Variants of a minibinder against RaiA

The target was the ribosome-associated translation inhibitor RaiA, from the Bacteroidota/Chlorobiota group.

Target sequence: METPLQVTARHFDARPALRDHATKRLEKLERFYDGIVDAQVVLDADGRPPNDKKAEMTIGVYQKRLSATSTAASHEEAIDDCAEGLRRQLKTYKGKLKSTNQDRW

Starting binder sequence: SNLPFDPEALMRAAAAGDGPRLLELVRAVRAGMDPNVSPRSAHDQARFFKRLLRRLRESRISPEDKERIRAEVTAIQTALARYAYQ

A model of the two together, with the target as the first chain:
Amino acid sequence: METPLQVTARHFDARPALRDHATKRLEKLERFYDGIVDAQVVLDADGRPPNDKKAEMTIGVYQKRLSATSTAASHEEAIDDCAEGLRRQLKTYKGKLKSTNQDRW
Amino acid sequence: SNLPFDPEALMRAAAAGDGPRLLELVRAVRAGMDPNVSPRSAHDQARFFKRLLRRLRESRISPEDKERIRAEVTAIQTALARYAYQ
């Protein structure tokens, strides 16, 4: 992966497969928009099962950070929700860049 | 595209499969980084290094040199991300 990604797990240990899941979702976002320069995923599990798995995903783009958060029955599902939310935000962001000629590429 | 280093030199080293040369060039970029770089310049540099890592992956550079170069580029990218939001 060409973009730096930091994955932080709170109140539990994130297994390698979960970290790989986050990586794959970031890679999908990068195929949609290649101007992401860093990413952070914060995972948490401090509520009551089964719907206590939280994810917050933040990506850096030019002059802005975009962020999404979700709580779900699994961290993979929470990450998927975050990635879809970020994809929607990236679509809006790209549209604004194009309409204002702020897109440098 | 107004980068504080010669991006074509790095890309040529990758294309030539010249691991030692690319490593030398990347280390020079890292050593010369200016934390006062503008957010625009930091972002442009970050996008360049993403392109370089793609070319590195596809290059014929040895796996050992790829790992060393990737480590240096990761350090550069981490620093650039910090500068982009200051």

Every structure and every effect on binding described here came from computational prediction, not from a laboratory measurement.

1. The first round put asparagine in place of the binder's Leu53, in helix 3, and predicted affinity stayed about the same. Leucine had rested against the target's Glu2. Asparagine kept that contact and added a hydrogen bond to the Glu2 backbone, while the binder's Arg54 gained a salt bridge to the same glutamate. These polar gains may only have repaid the cost of giving up water. The starting sequence remained the working design.

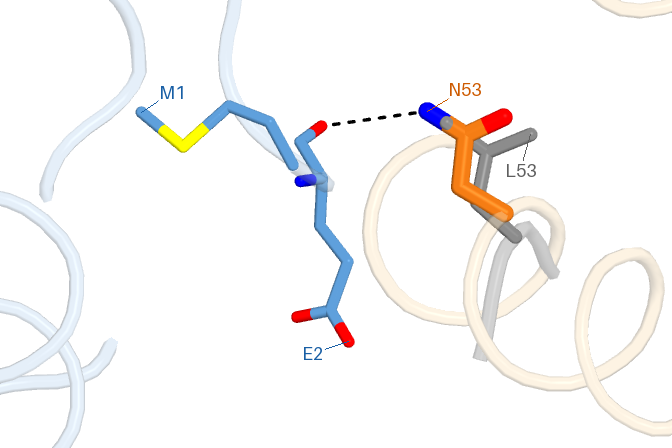
Asparagine in place of the binder's Leu53, with the old side chain in gray, the new one in orange, and target residues Met1 and Glu2 in blue. Only one of the repeated predictions is pictured each time, with dashes for its possible hydrogen bonds; a bond that most other predictions lack is treated as absent in the text.

2. Next came tryptophan in place of Thr78, in the binder's helix 4, and this variant was predicted to bind far better. Threonine had only grazed the target's Pro4, whereas the broad indole ring lay against Pro4, Leu5, Gln6, Asp38 and Gln40. Covering this largely strand-built surface apparently outweighed some losses: the binder's His43 gave up a hydrogen bond to the backbone of target Gly35, and both His43 and Asp44 lost touch with target Trp105. The tryptophan was carried forward.

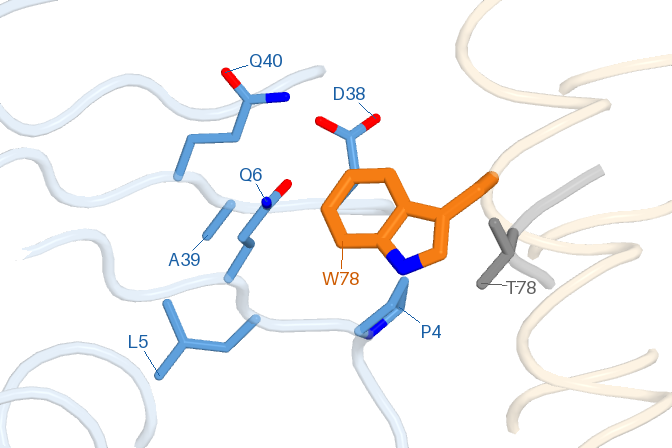
Tryptophan in place of Thr78, with target residues Pro4, Leu5, Gln6, Asp38, Ala39 and Gln40.

3. Leucine in place of His43 in helix 3, together with arginine in place of Tyr85 in helix 4, was predicted to be tolerated, with no clear gain. Leucine kept histidine's contact with the target's Tyr62 but not with Gly35. Tyrosine had touched the target's Gly60, Gln63, Lys64 and Arg65 and hydrogen-bonded to the Val61 backbone. Arginine instead formed a salt bridge with Asp38 while lying against the similarly charged Arg65. The binder's Trp78 also lost contact with target Gln40. Gains and losses may have cancelled, and the working design was unchanged.

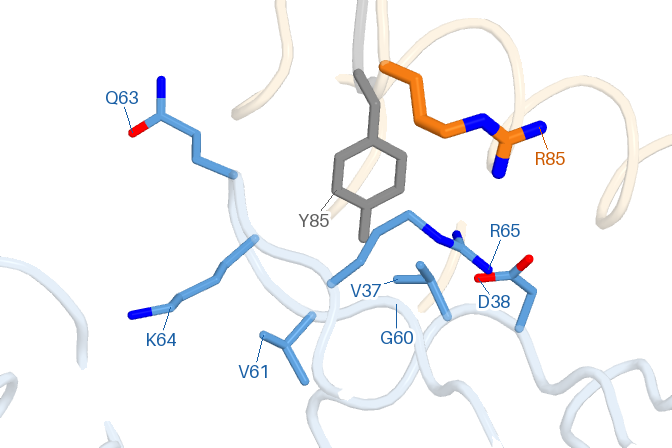
Arginine in place of Tyr85, with target residues including Asp38, Val61 and Arg65.

4. With leucine in place of Tyr85 as the sole substitution, predicted affinity decreased. Of tyrosine's partners on the target, leucine retained only Arg65, and its side chain could not hydrogen-bond to the Val61 backbone. Once again the binder's Trp78 lost target Gln40. A shorter, purely nonpolar side chain seemed a poor match for this polar stretch, so tyrosine stayed.

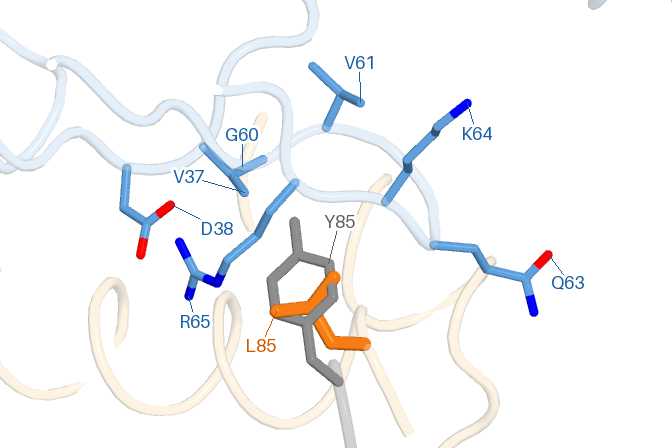
Leucine in place of Tyr85, with target residues including Gly60, Val61, Gln63, Lys64 and Arg65.

5. Methionine in place of Arg47, in helix 3, was predicted to be highly advantageous. Arginine had made a salt bridge with the target's Asp34. Methionine gave that up and settled against Gly35 and Val37. An exposed salt bridge often contributes little because water competes for both charges, and a flexible nonpolar chain probably gained more by covering the valine and the nearby loop backbone. Met47 joined Trp78 in the working design.

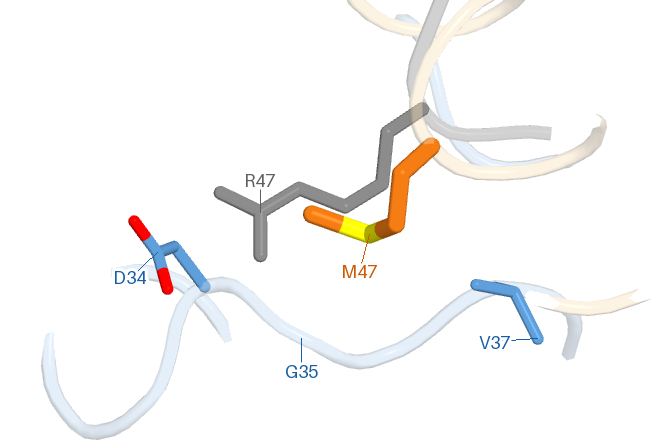
Methionine in place of Arg47, with target residues Asp34, Gly35 and Val37.

6. This round combined lysine in place of Arg54, in helix 3, with arginine in place of Tyr85, and the pair was expected to help. Lysine leaned on the target's Glu2 as arginine had. Arg85 kept contact with target Arg65, despite their like charges, but lost tyrosine's hydrogen bonds to the Val61 and Lys64 backbones and its packing against Gln63 and Lys64. A hydrogen bond from the backbone of binder Ala81 to target Arg65 also disappeared. These contacts did not explain the gain, and neither substitution could be credited alone. Both were carried forward.

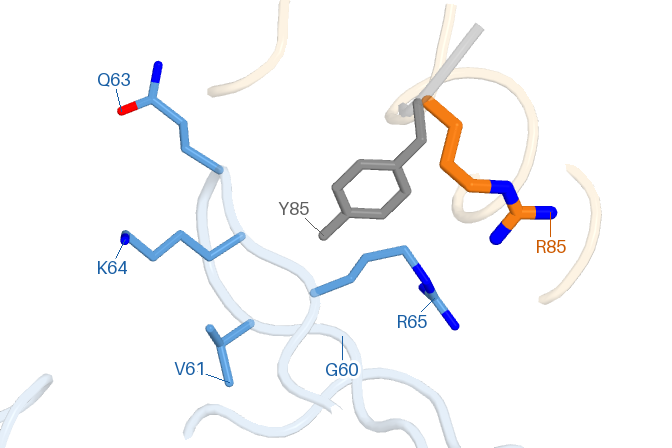
Arginine in place of Tyr85, with target residues Gly60, Val61, Gln63, Lys64 and Arg65.

7. Glycine in place of Met47 and tyrosine in place of Leu53 gave a design predicted to bind far worse. Glycine lost methionine's contacts with the target's Gly35 and Val37, while tyrosine reached Met1 as well as Glu2. The binder's His43 picked up contacts with target Gly35 and Val37, and its Arg85 paired with target Asp38, without making up the difference. Lost packing and glycine's tendency to loosen a helix were plausible causes, although tyrosine could have contributed. Neither substitution was kept.

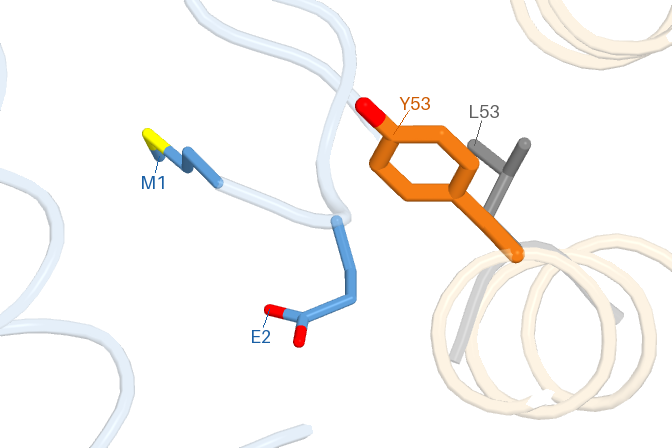
Tyrosine in place of Leu53, with target residues Met1 and Glu2.

8. Histidine in place of Arg57 in helix 3, along with isoleucine in place of Arg70 in helix 4, left predicted affinity essentially unchanged. Arg57 had formed a salt bridge with the target's Glu2, which histidine scarcely reached. Position 70 had no lasting contact with the target either before or after. The salt bridge therefore appeared dispensable in this combination, and the working design stayed as it was.

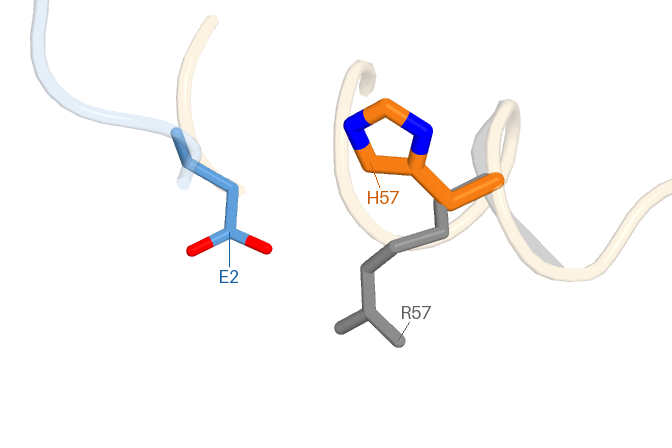
Histidine in place of Arg57, with target residue Glu2.

9. Alanine in place of Gly32 in helix 2, plus arginine in place of Lys54, was expected neither to help nor to hurt. Neither residue at position 32 steadily engaged the target. Arginine kept lysine's contact with target Glu2 and added a salt bridge to it. As in the first round, an extra charge pair with this glutamate seemed to be worth little. The working design kept Gly32 and Lys54.

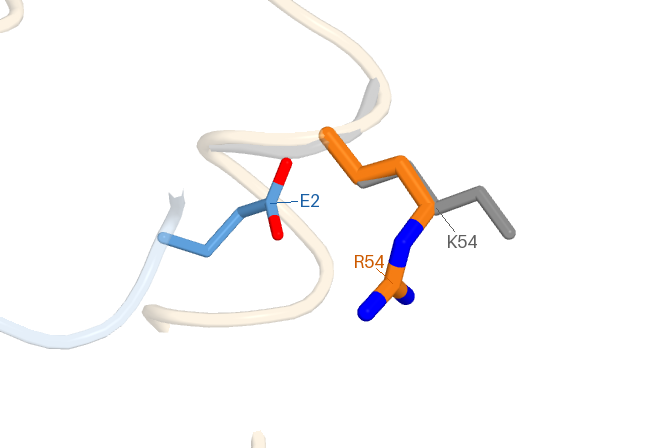
Arginine in place of Lys54, with target residue Glu2.

10. With methionine in place of Lys50, in helix 3, predicted affinity decreased sharply. Lysine had lain against the target's Glu2, formed a salt bridge with Glu30, and hydrogen-bonded to Thr3 and the backbones of Asp34 and Ile36. The variant could not be placed reliably on the target, so its contacts were unknown. Methionine has a similar shape but neither carries a charge nor donates side-chain hydrogen bonds, which suggested that lysine's charged tip was what mattered. Lysine was retained.

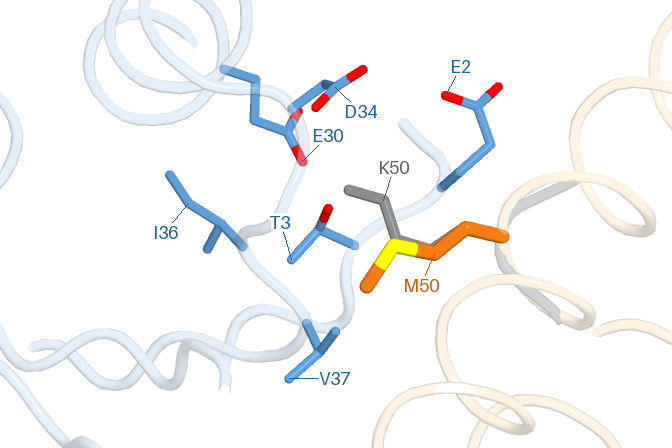
Methionine in place of Lys50, superimposed on the earlier design's pose, with target residues including Glu2, Thr3, Glu30, Asp34 and Ile36.

11. A variant with arginine in place of Leu53 was predicted to bind about as well as the working design. Arginine preserved leucine's contact with the target's Glu2 and added a hydrogen bond to its backbone, much as asparagine had. The position seemed to accept quite different side chains without rewarding that bond. Leucine stayed.

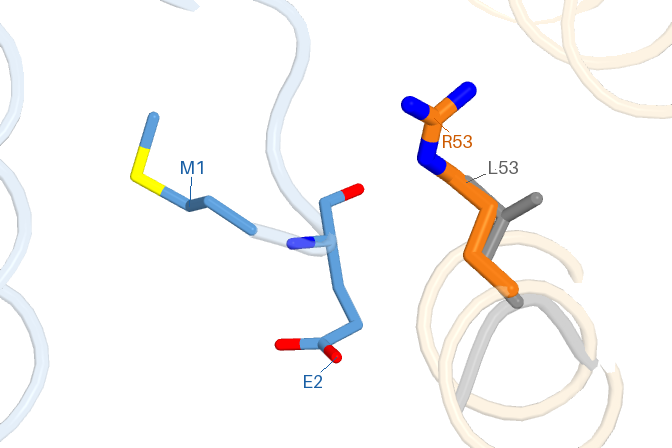
Arginine in place of Leu53, with target residues Met1 and Glu2.

12. Serine in place of His43, combined with glutamate in place of Leu53, was predicted to be severely damaging. Serine still touched the target's Tyr62 and added packing and a backbone hydrogen bond at Gln63, while glutamate sat against the likewise negative Glu2. The binder's Asp44 gained a hydrogen bond to target Tyr62 as its Arg40 lost contact there. Its Lys50 gained packing on target Ile36 but lost both the Glu2 contact and the bond to the Asp34 backbone. Charge repulsion or the disturbed lysine might have been responsible, but the substitutions could not be separated, and both were dropped.

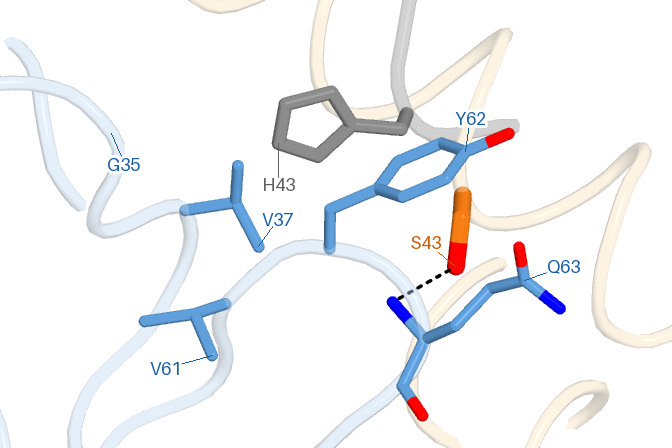
Serine in place of His43, with target residues Gly35, Val37, Val61, Tyr62 and Gln63.

13. Asparagine in place of Lys50 was expected to hurt a great deal. Of lysine's interactions with the target, only the hydrogen bond to the Ile36 backbone survived. The binder's His43 gained a bond to the backbone of target Gly35 and contact with Val37, which did not compensate. Polarity alone was apparently insufficient: the site seemed to need lysine's reach and a positive charge to pair with target Glu30. The working design kept Lys50.

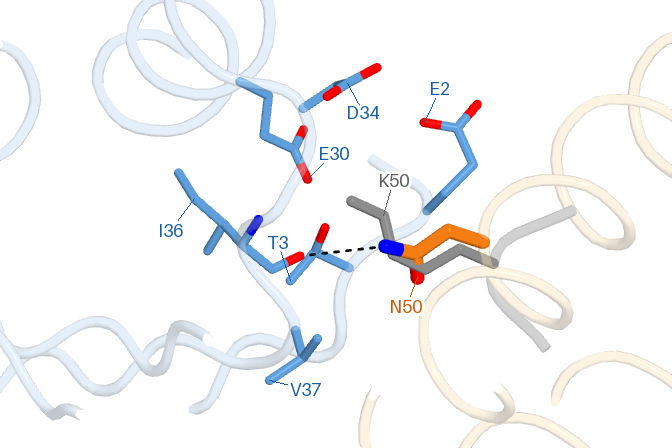
Asparagine in place of Lys50, with target residues including Glu2, Thr3, Glu30, Asp34 and Ile36.

14. With isoleucine in place of Gln77, in helix 4, the design was predicted to bind worse. Glutamine had touched the target's Pro4 and hydrogen-bonded to the Glu2 backbone. Isoleucine touched Pro4 and Val37 but could not make that bond. Nearby, the binder's Met47 lost target Val37, its Trp78 lost Leu5, and its Lys50 lost the bond to Asp34, although Lys50 and Thr74 gained packing on target Thr3 and Pro4, respectively. The branched side chain may have unsettled its neighbours, and it was not adopted.

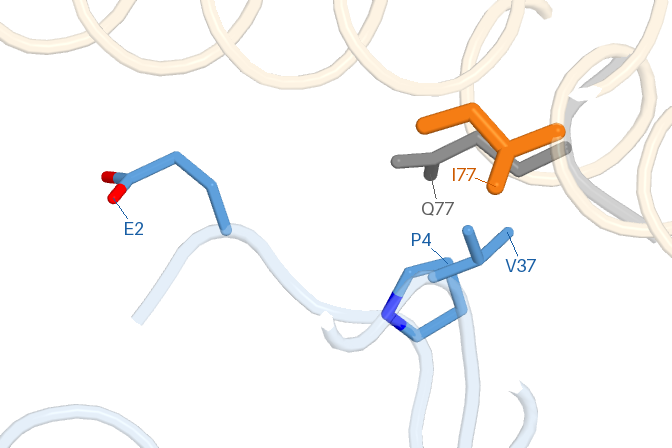
Isoleucine in place of Gln77, with target residues Glu2, Pro4 and Val37.

15. Aspartate in place of Met47 and leucine in place of Lys50 brought a large decrease in predicted affinity. No dependable bound arrangement emerged. Aspartate put a negative charge where methionine had covered the target's Gly35 and Val37, and leucine could not supply lysine's salt bridge or hydrogen bonds. Judging from the earlier single substitutions at position 50, losing lysine might have been enough, so aspartate's share remained unknown. Both were set aside.

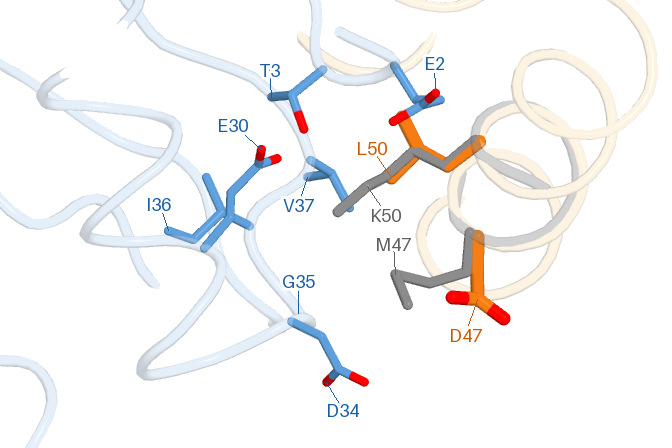
Leucine in place of Lys50 and aspartate in place of Met47, superimposed on the earlier design's pose, with target residues including Glu30, Asp34, Gly35, Ile36 and Val37.

16. Tyrosine in place of Gln77, with threonine in place of Trp78, was predicted to be very damaging. The binder's position on the target became too uncertain to assign new contacts. The pair removed both the glutamine that had bonded to the target's Glu2 backbone and the ring that had covered Pro4 and the adjoining strands. The result was consistent with the second round, though tyrosine may have added a penalty of its own. Gln77 and Trp78 remained.

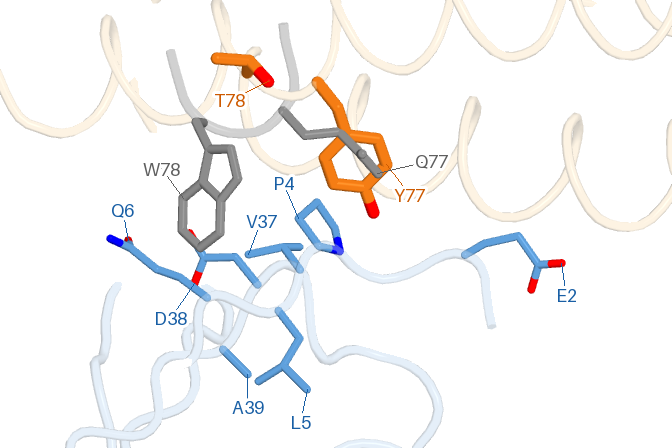
Threonine in place of Trp78 and tyrosine in place of Gln77, with target residues including Glu2, Pro4, Leu5, Gln6 and Asp38.

17. Asparagine in place of Arg70 was predicted to be tolerated, with little effect either way. Arg70 had hydrogen-bonded to the backbone of the target's Met1 in the starting complex, but in the working design it had no persistent target partner, and asparagine found none either. The position probably contributed little to the interface, and the substitution was not carried forward.

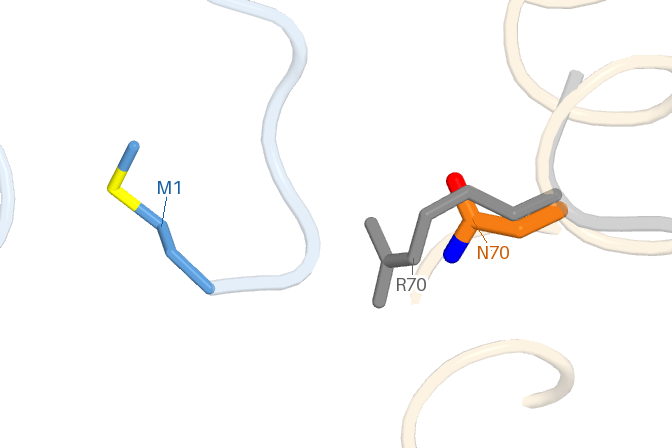
Asparagine in place of Arg70, with target residue Met1.

18. Tyrosine in place of Arg57, paired with methionine in place of Arg70, was expected to hurt. Tyrosine exchanged the salt bridge with the target's Glu2 for packing against it and a hydrogen bond to the Met1 backbone. Position 70 still made no stable contact. Because the eighth round had lost the same salt bridge without a predicted penalty, that loss alone was an unconvincing explanation, and the contacts left the cause unclear. Both arginines stayed.

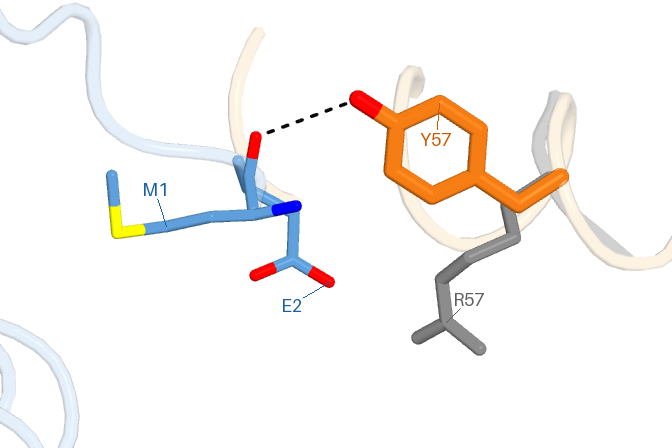
Tyrosine in place of Arg57, with target residues Met1 and Glu2.

19. With isoleucine in place of Pro39, in helix 3, predicted affinity held roughly steady. Proline had only brushed the target's Tyr62 and Gln63, whereas isoleucine rested against both. Fuller contact with this loop seemed to offer no net benefit, and the working design kept its proline.

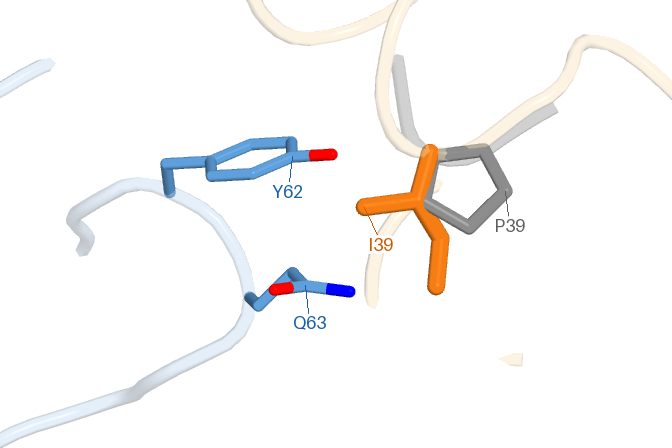
Isoleucine in place of Pro39, with target residues Tyr62 and Gln63.

The best design overall was the working design from the sixth round, with methionine in place of Arg47, lysine in place of Arg54, tryptophan in place of Thr78 and arginine in place of Tyr85. It was predicted to bind far better than the starting sequence, and its interface was modelled with confidence.

Final binder sequence: SNLPFDPEALMRAAAAGDGPRLLELVRAVRAGMDPNVSPRSAHDQAMFFKRLLKRLRESRISPEDKERIRAEVTAIQWALARYARQ

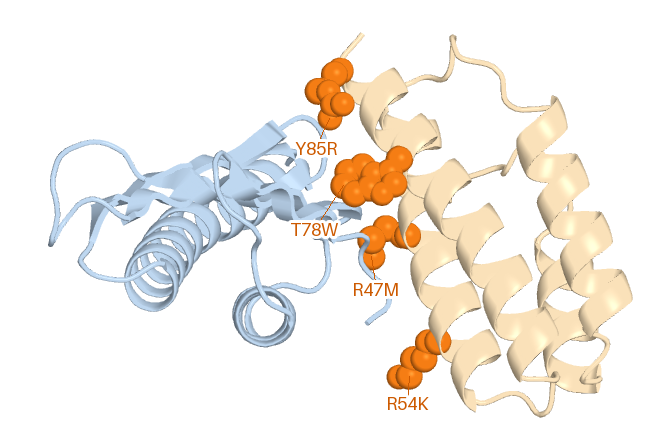
The whole final complex, with the target in pale blue, the binder in pale orange, and the side chains that differ from the start as orange spheres.

Against RaiA, the predictions favored an interface carried by binder positions 47 and 50 in helix 3 and positions 77 and 78 in helix 4. Position 50 called for lysine, whose long, positive side chain reached the target's Glu30, Thr3 and the backbones of Asp34 and Ile36. Position 78 did best with a large aromatic ring across the target's Pro4 and neighbouring strands, and position 47 with a flexible nonpolar chain over Gly35 and Val37. At position 77, glutamine, which could hydrogen-bond to the target's Glu2 backbone, was preferred to isoleucine. Position 85 accommodated tyrosine or, alongside other substitutions, arginine, both long side chains with polar ends, while leucine was disfavored.

The predictions argued most clearly against an uncharged residue at position 50 or a return to small threonine at 78. They also disfavored combinations containing glycine or aspartate at 47, serine at 43 with glutamate at 53, and tyrosine at 57 with methionine at 70, though no single substitution in those pairs could be blamed. Extra polar bonds to the target's Glu2 and extra packing from position 39 brought no clear predicted gain.